# Shaping a minibinder against an HNH motif protein

The target is an HNH endonuclease signature motif containing protein from Actinomycetes, possibly just one domain of it. The site is an exposed β-strand edge flanked by helices and loops.

Target sequence: MAKTQLQRKQGLKPGGPIKPKPPTEMQREDREAFEAGKRAIWARAGGYCEFMEEKETRYLVSDAGDRFPVFGFVRCRNEPNDAHHIIRQSQGHDHAPENLLAVCRYHHQWIHDNIAEARKLGYLSSAKRGDL

Starting minibinder, 78 residues: MKIEDFKVEIKYDKDKKLYRISFGGEEMMIIDDDNGMILISKKLMDFLEKNGISLMEFLRYIAKKYPELDKIIFPPPQ

The two are predicted to dock like this:
């Protein structure tokens, strides 16, 4: 008789994939609020990332003839990919459009990589607001 | 001092296609409609920082209060 190797089913019986529990009403309401906030900021963004790119500092001459330094800002041209919370979601579930930014993945990463500058520009809440 | 306390004056310079925006009688912000650029004086930036107001909070406030500026402050990219 030929030697037969039994092909075991893949792995021992782990408990199978764990089905996630249905969301609670509070979780459903939170998700719905976030989806509404996202729709609002995508409409506000008009198809473009809401990040304002800083340009080289220069001087301008006012109508009165005074020279003064200025900072130039130009809107990012990328499509938004992510909804960013200005007050981080770990600090609260504020999904109002005023607390959200529609940003491209590059600038979303930039905000997380440049926390101090992002706070200064208003892409993150300041340290004196909310829990540190 | 609150952001709502600013007396804001807006003048359009048709020849240069610029919005010249004064706060408290001083010209502190220019919106270059042709180039889709916002020019913000150091004096205005310093005032916002001193009062704990971020640039983005300020720009959204102005856009909300003056809806005609909303697309100009946050223009589609050129």
């Amino acid at each position: 008789m030929a030697k037969t190797q039994l092909q075991r089913k893949q792995g021992l019986k782990p408990g199978g994939p764990i089905k996630p529990k249905p969301p609670t009403e509070m979780q459903r309401e939170d998700r719905e609020a976030f989806e509404a906030g996202k729709r609002a900021i995508w409409a506000r963004a008009g198809g473009y990332c809401e990040f304002m790119e800083e340009k080289e500092t220069r001087y301008l001459v006012s109508d009165a003839g005074d020279r003064f330094p200025v900072f130039g800002f130009v809107r990012c041209r990328n499509e938004p990919n992510d909804a960013h919370h200005i007050i981080r979601q770990s600090q609260g579930h504020d999904h109002a459009p005023e607390n959200l930014l529609a940003v491209c993945r590059y600038h979303h990463q930039w905000i997380h990589d440049n926390i101090a500058e992002a706070r200064k520009l208003g892409y993150l809440s300041s340290a004196k607001r909310g829990d540190l | 001092m609150k952001i709502e306390d600013f007396k804001v004056e807006i003048k359009y310079d048709k020849d240069k296609k610029l919005y010249r925006i004064s706060f408290g009688g001083e010209e502190m912000m220019i919106i270059d409609d042709d180039n889709g650029m916002i020019l913000i004086s150091k004096k205005l930036m310093d005032f916002l920082e001193k009062n704990g107001i971020s640039l983005m909070e300020f720009l959204r406030y102005i856009a909300k209060k003056y809806p005609e500026l909303d697309k100009i402050i946050f223009p589609p990219p050129q």

Binder residues 37 to 41 form a strand that pairs with the target's around Phe71 and Phe73, while a binder helix meets target Leu121. Each round alters the working design, the best so far, and swaps always name binder residues. All structures and binding effects here are computed, and none has been tested experimentally.

## The rim and the helix contacts

Round 1 changes Arg20, which grazes target Val61, Ser62 and Asp63, to Gln. Given this swap, the variant is expected to bind about as well as the working design, which stays. Gln20 makes no lasting contact, so the arginine probably contributes little here.

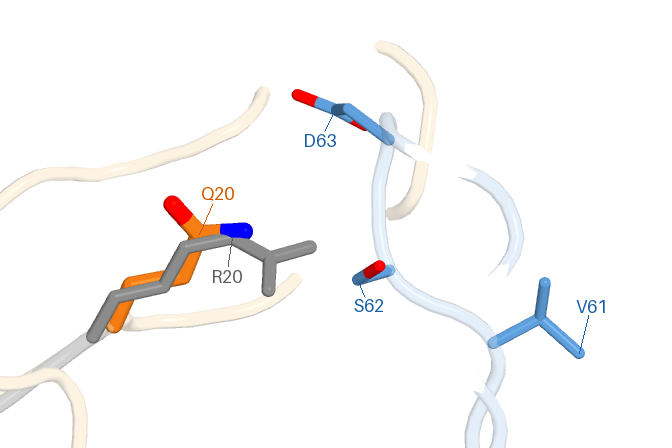
Arg20 to Gln near target Val61, Ser62 and Asp63, with the old side chain gray, the new one orange and the target's residues blue. Only one of the repeated predictions is pictured each time, with dashes for its possible hydrogen bonds; a bond that most other predictions lack is treated as absent in the text.

Round 2 turns Glu57, just within reach of target Arg129, into Pro. This is predicted to leave the binder about equally potent, and it is set aside. Pro57 rests on target Gly122, apparently to little benefit.

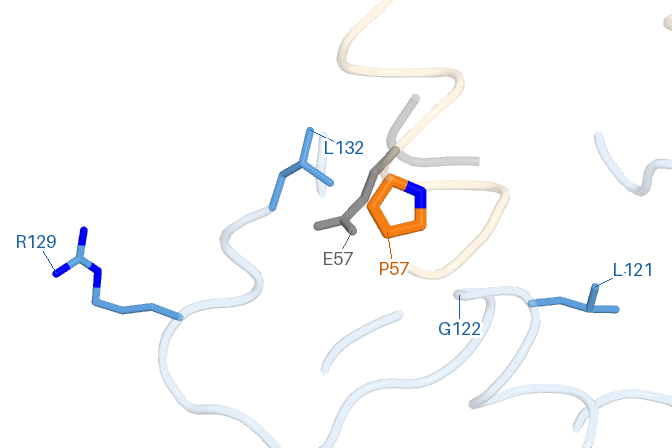
Glu57 to Pro, with target Leu121, Gly122 and Arg129.

For round 3, consider Leu39 to Ala, Ser41 to Thr, Ser54 to Glu and Met56 to Lys. The old residues meet target Val70, Phe68 and the stretch from Lys120 to Tyr123. Predicted binding is far worse, and the variant finds no reliable placement. Shrinking one hydrophobic contact and charging another could both hurt, but their effects cannot be separated.

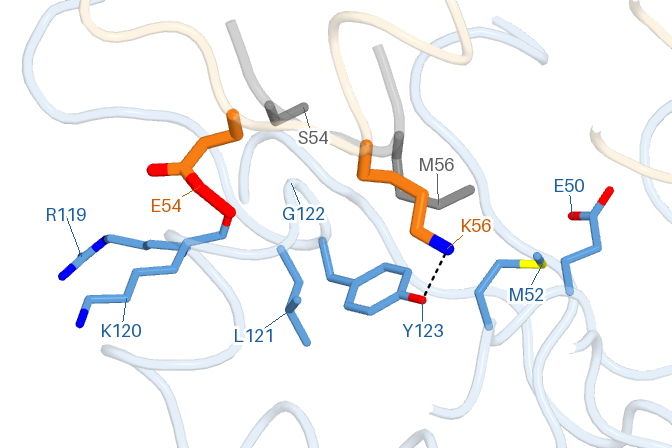
Met56 to Lys and Ser54 to Glu, with target Met52, Leu121, Gly122 and Tyr123.

Round 4 takes Arg20 and Met37 to Ala, Met45 to Trp and Leu55 to Phe. Met37 covers target Gly72 and Val74, Met45 touches Phe71, and Leu55 touches Phe73. Carrying these swaps, the binder is expected to attach less firmly. Both new rings reach target Leu121, but Ala37 keeps only glancing contacts, a loss that may outweigh the gains.

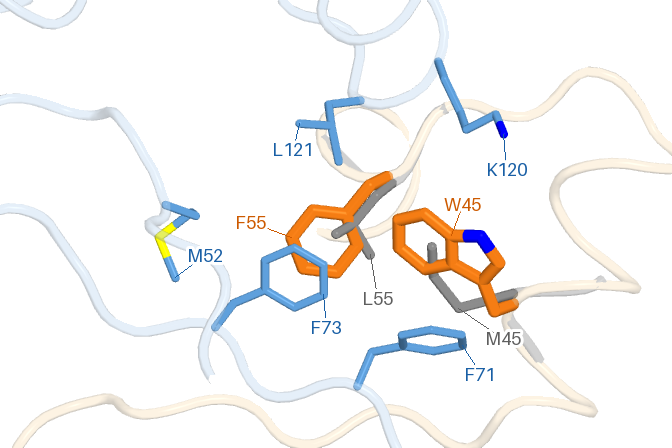
Leu55 to Phe and Met45 to Trp, with target Met52, Phe71, Phe73 and Leu121.

Round 5 combines Leu55 to Phe with Ile38 to Val, Ser54 to Thr and Pro75 to Phe. Ile38 touches target Met52, while Ser54 and Pro75 only brush the target. The combination boosts predicted affinity and becomes the working design. Phe55 spans target Met52, Phe73 and Leu121, Thr54 settles on Leu121 and Gly122, and Phe75 finds Gly46. Val38 gives up Met52 but keeps the backbone hydrogen bond to Phe73. Fuller nonpolar coverage may explain the gain, though no swap can claim it alone.

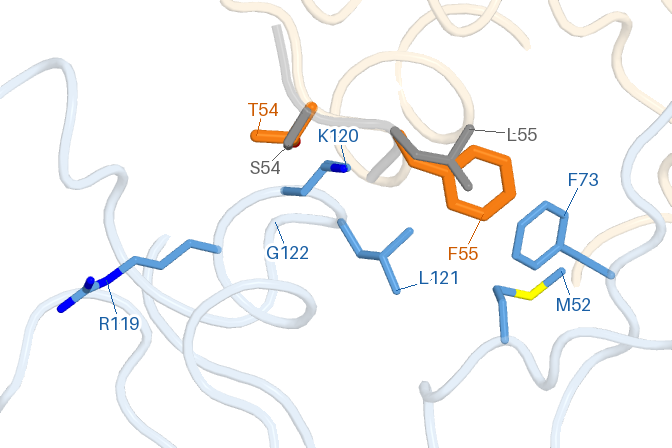
Leu55 to Phe and Ser54 to Thr, with target Met52, Phe73, Leu121 and Gly122.

## The strand edge and the tail

Round 6 puts Trp in place of Leu39 and Lys42, and Gln in place of Pro77. Leu39 lies across target Arg58, Leu60 and Val70, Lys42 meets Pro69 and Phe71, and Pro77 is free. Given these swaps, the variant is expected to fall short of the working design. Trp39 covers more of the target, but binder Ile40 stops pressing on Phe71, so the bulk may disturb the fit.

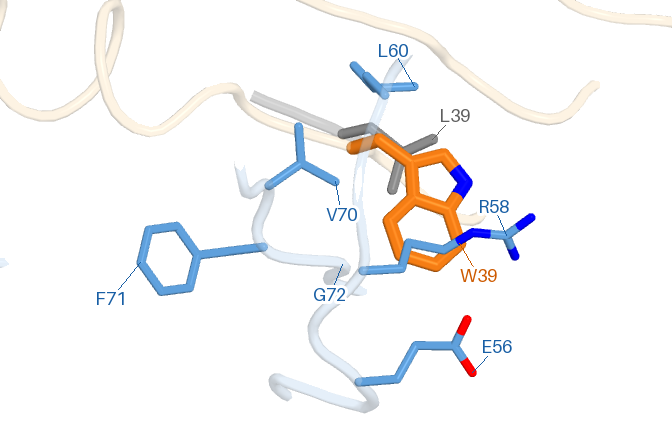
Leu39 to Trp, with target Glu56, Arg58, Leu60 and Val70.

Round 7 returns Thr54 to Ser and changes Ile73 and Pro76 to Leu. Thr54 sits on target Leu121 and Gly122, Ile73 skims Met52 and Arg75, and Pro76 leans on Arg75 and Arg77. The set is predicted to make the binder less potent. Contacts fade at every swapped position, and binder Phe55 loses target Met52, suggesting a looser interface.

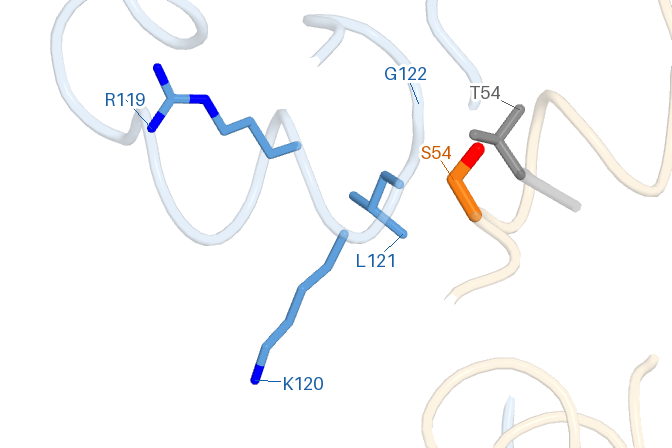
Thr54 to Ser, with target Arg119 through Gly122.

For round 8, consider Glu49 to Lys, Gly52 to Gln and Phe74 to Tyr. Glu49 brushes target Lys120, Gly52 has no partner, and the backbone of Phe74 hydrogen-bonds to target Arg75. Modelled binding worsens. Tyr74 keeps that bond, but Lys49 and Gln52 hold nothing, and binder Phe55 slips off target Leu121. A positive charge near Lys120 may be unwelcome.

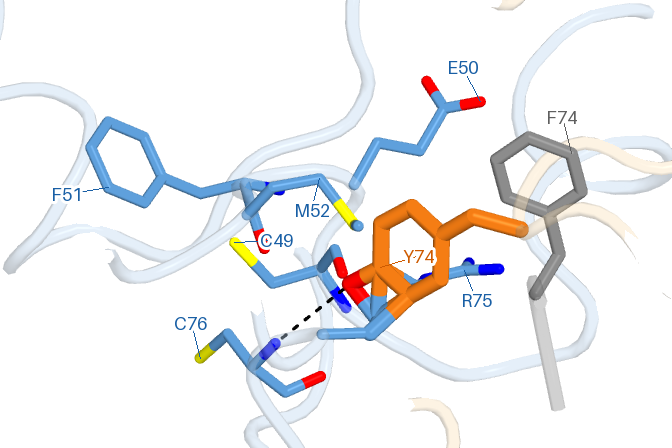
Phe74 to Tyr, with target Glu50, Met52 and Arg75.

Round 9 tries Phe74 to Tyr alongside Ile73 to Val and Pro76 to Val, all positions near target Arg75. Carrying these, the binder is expected to attach about as firmly, so the working design stays. The bond from position 74 disappears while Val76 finds target Tyr48, perhaps an even trade.

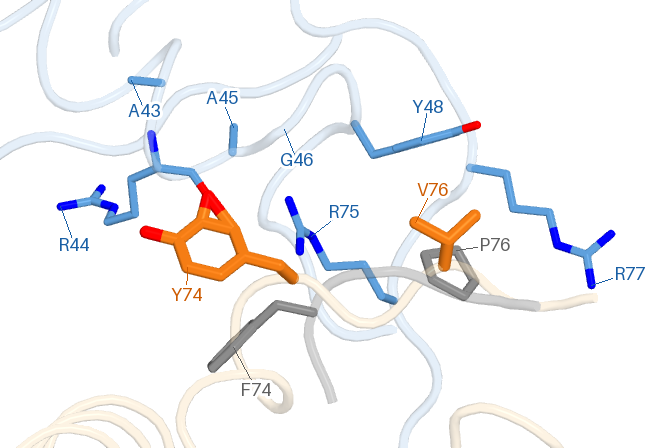
Pro76 to Val and Phe74 to Tyr, with target Ala45, Tyr48, Arg75 and Arg77.

## The central strand and its neighbors

Round 10 changes only Val38, whose backbone pairs with target Phe73, to Trp. The swap compromises predicted affinity. The ring reaches target Met52 and Phe73, but binder Ile40 and Thr54 lose their hold on Phe71 and Leu121. Trp is probably too large to leave its neighbors seated.

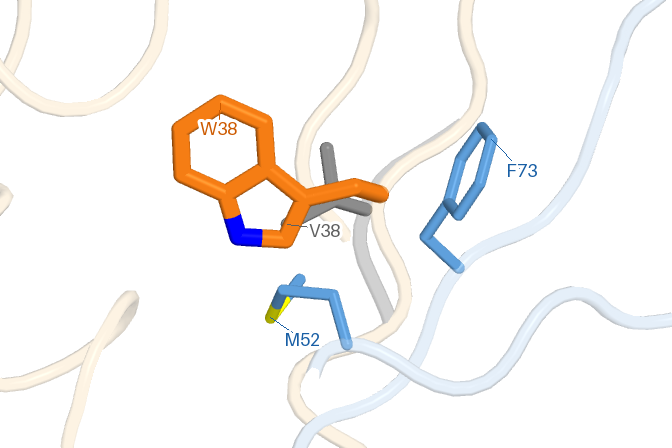
Val38 to Trp, with target Met52 and Phe73.

Round 11 changes only Leu39, over target Arg58, Leu60 and Val70, to Tyr. Given this swap, the variant is expected to surpass the working design, and it takes over. Tyr39 keeps those contacts, extends to Gly72 and Glu56, and hydrogen-bonds to Glu56. A ring with a polar tip seems to suit this partly greasy, partly charged surface. Binder Ile40 loses its Phe71 side-chain contact here too, so that loss alone is unlikely to explain the earlier setbacks.

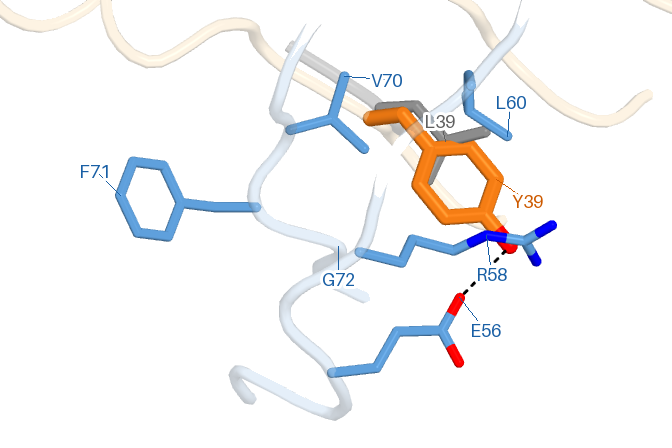
Leu39 to Tyr, with target Glu56, Arg58, Leu60, Val70 and Gly72.

Round 12 brings Ser22 to Arg, Glu27 to Val and Ile72 to Leu. Only Glu27 engages the target, at Ser62, Phe68 and the backbone of Asp63. These swaps are predicted to make the binder more potent, and all are carried forward. Arg22 forms a salt bridge with target Asp63, Val27 merely grazes Phe68, and Leu72 touches nothing. Better charge matching around Asp63 is a plausible reason, though it is not isolated.

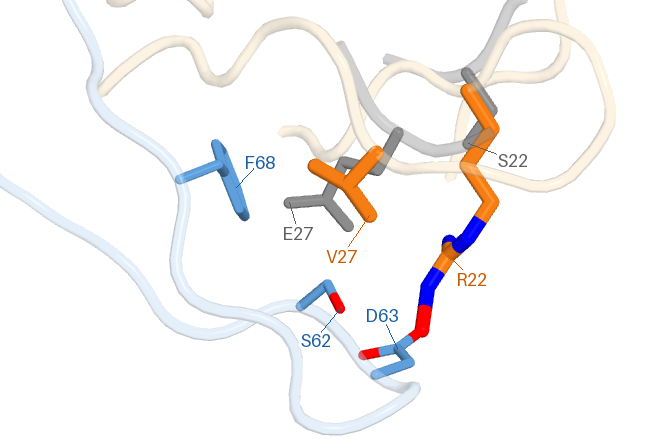
Glu27 to Val and Ser22 to Arg, with target Ser62, Asp63 and Phe68.

For round 13, consider Val38 to Ile, Tyr39 to Phe, Thr54 to Ser and Phe55 to Leu. These positions hold target Phe73, Glu56 and Lys120 through Gly122. Predicted binding worsens. Phe39 covers the same surface but cannot hydrogen-bond to Glu56, Ser54 makes only faint contact, and Leu55 lacks the backbone bond to Lys120. Any of these losses could contribute.

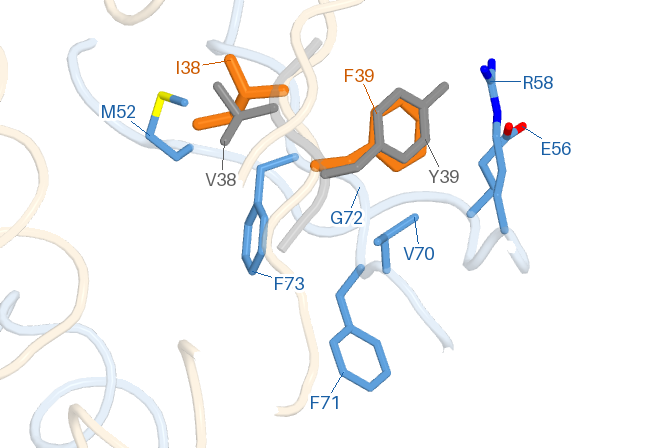
Tyr39 to Phe and Val38 to Ile, with target Met52, Glu56, Val70 and Phe73.

Round 14 takes Val38 to Ser, Tyr39 to Trp and Pro77 to Asp. The old residues hydrogen-bond to target Phe73, Glu56 and Arg77, respectively. Carrying these swaps, the binder is expected to attach far less firmly. Only the bond to Phe73 survives, and Asp77 forms no salt bridge with Arg77. Serine also favors strands less than valine does, which may weaken the pairing.

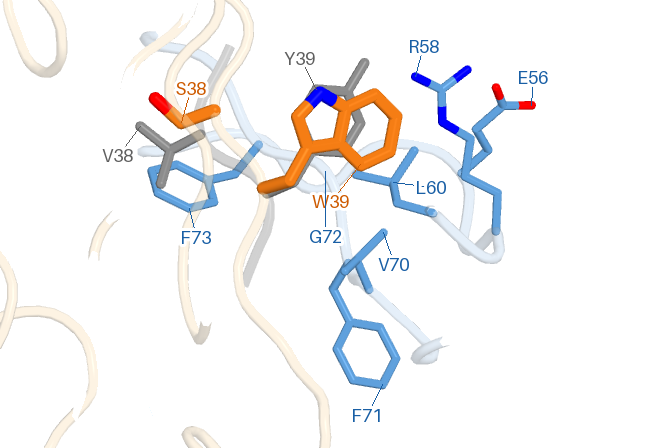
Tyr39 to Trp and Val38 to Ser, with target Glu56, Arg58, Val70 and Phe73.

Round 15 changes Tyr39 to Arg, Ile40 to Met and Phe75 to Gln. Tyr39 spans target Glu56 to Gly72, Ile40 presses on Phe73, and Phe75 rests on Ala45. The trio sharply compromises predicted affinity. Arg39 lands near target Arg58, likely repelling it, while Met40 and Gln75 give up those nonpolar contacts.

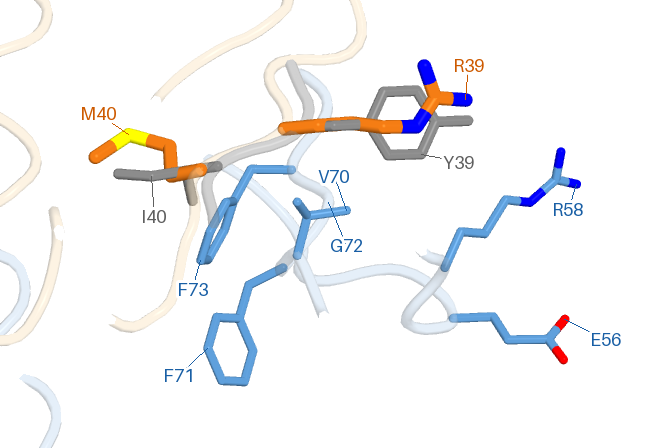
Tyr39 to Arg and Ile40 to Met, with target Glu56, Arg58, Val70 and Phe73.

## Across the strand, helices and tail

Round 16 swaps Val38 to Asn, Phe74 to Lys and Gln78 to Tyr. Val38 and Phe74 bond through their backbones to target Phe73 and Arg75, and Gln78 skims Arg77. Given these swaps, the variant is expected to fall far short of the working design. Its position on the target is too uncertain for contacts to explain why, though losing two hydrophobic side chains could unsettle the binder's fold.

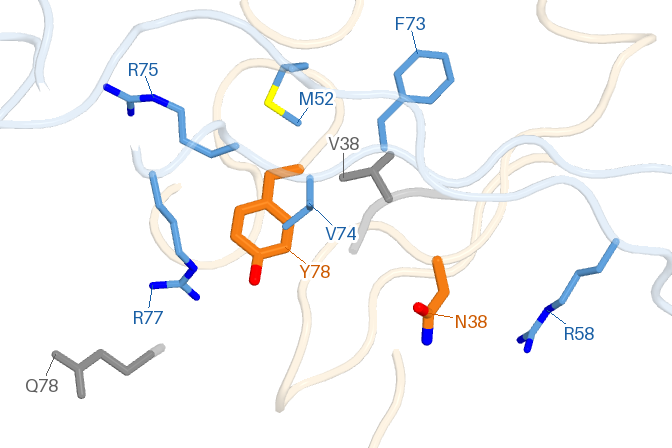
Val38 to Asn and Gln78 to Tyr, laid onto the earlier design's pose, with target Met52, Phe73, Arg75 and Arg77.

Round 17 combines Tyr39 to Phe, Lys42 to His, Met56 to Trp and Phe74 to Tyr. Tyr39 and Phe74 bond to target Glu56 and Arg75, Lys42 grazes Pro69 and Phe71, and Met56 nestles among Met52, Leu121 and Tyr123. The set is predicted to leave the binder far less potent. His42 gains contacts, but the Glu56 and Arg75 bonds vanish, and Trp56 trades Met52 for Glu50 and Leu101. The interface appears to shift unfavorably.

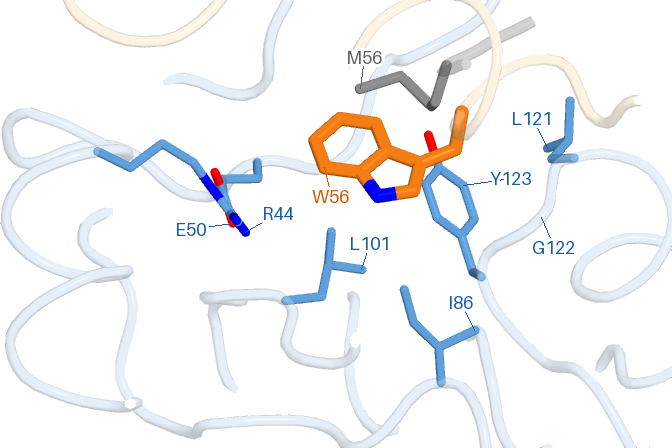
Met56 to Trp, with target Glu50, Leu101, Leu121 and Tyr123.

For round 18, consider Met37 to Gln, Glu49 to Pro and Pro76 to Gln. Met37 covers target Lys55, Glu56 and Gly72 through Val74, Glu49 forms a salt bridge with Lys120, and Pro76 leans on Arg75. Modelled binding is far worse. Gln76 bonds to the backbone of target Arg44, but Gln37 retains only Val74, the salt bridge goes, and binder Tyr39 lets go of Glu56. Proline may also distort the helix.

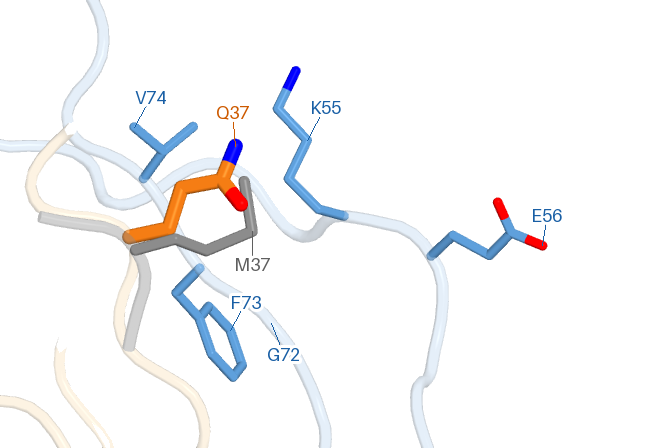
Met37 to Gln, with target Lys55, Glu56, Gly72, Phe73 and Val74.

## What this target wants

The best design is the one from round 12, which also carries the swaps of rounds 5 and 11. It is predicted to bind far better than the start, with a confidently modelled interface.

Final sequence: MKIEDFKVEIKYDKDKKLYRIRFGGEVMMIIDDDNGMVYISKKLMDFLEKNGITFMEFLRYIAKKYPELDKLIFFPPQ

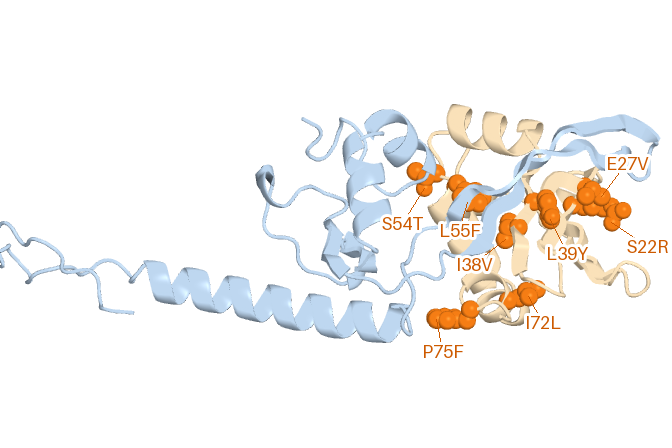
The final complex, with the target pale blue, the binder pale orange and side chains that differ from the start as orange spheres.

The predictions favor a binder strand whose Val38 and Ile40 pair with the backbone of target Phe73 and Phe71, with Met37 lying across the neighboring surface. Position 38 appears to need a compact, strand-friendly side chain. The clearest preference is Tyr39, which combines a ring with a hydrogen bond to target Glu56.

Beside the strand, they favor binder Thr54, Phe55 and Met56 covering the patch around target Met52, Phe73 and Leu121. At the rim, binder Arg22 and Glu49 complement target Asp63 and Lys120, while the tail follows Arg75 and Arg77. Most of these preferences come from grouped swaps and are less certain.

The predictions argue against Trp at binder position 38. More tentatively, they disfavor polar residues at 37 or 38, Ala, Phe, Trp or Arg at 39, Lys or Trp at 56, and the loss of the acid at 49. Extra bulk seems worthwhile only when its chemistry matches the surface and the main contacts stay in place.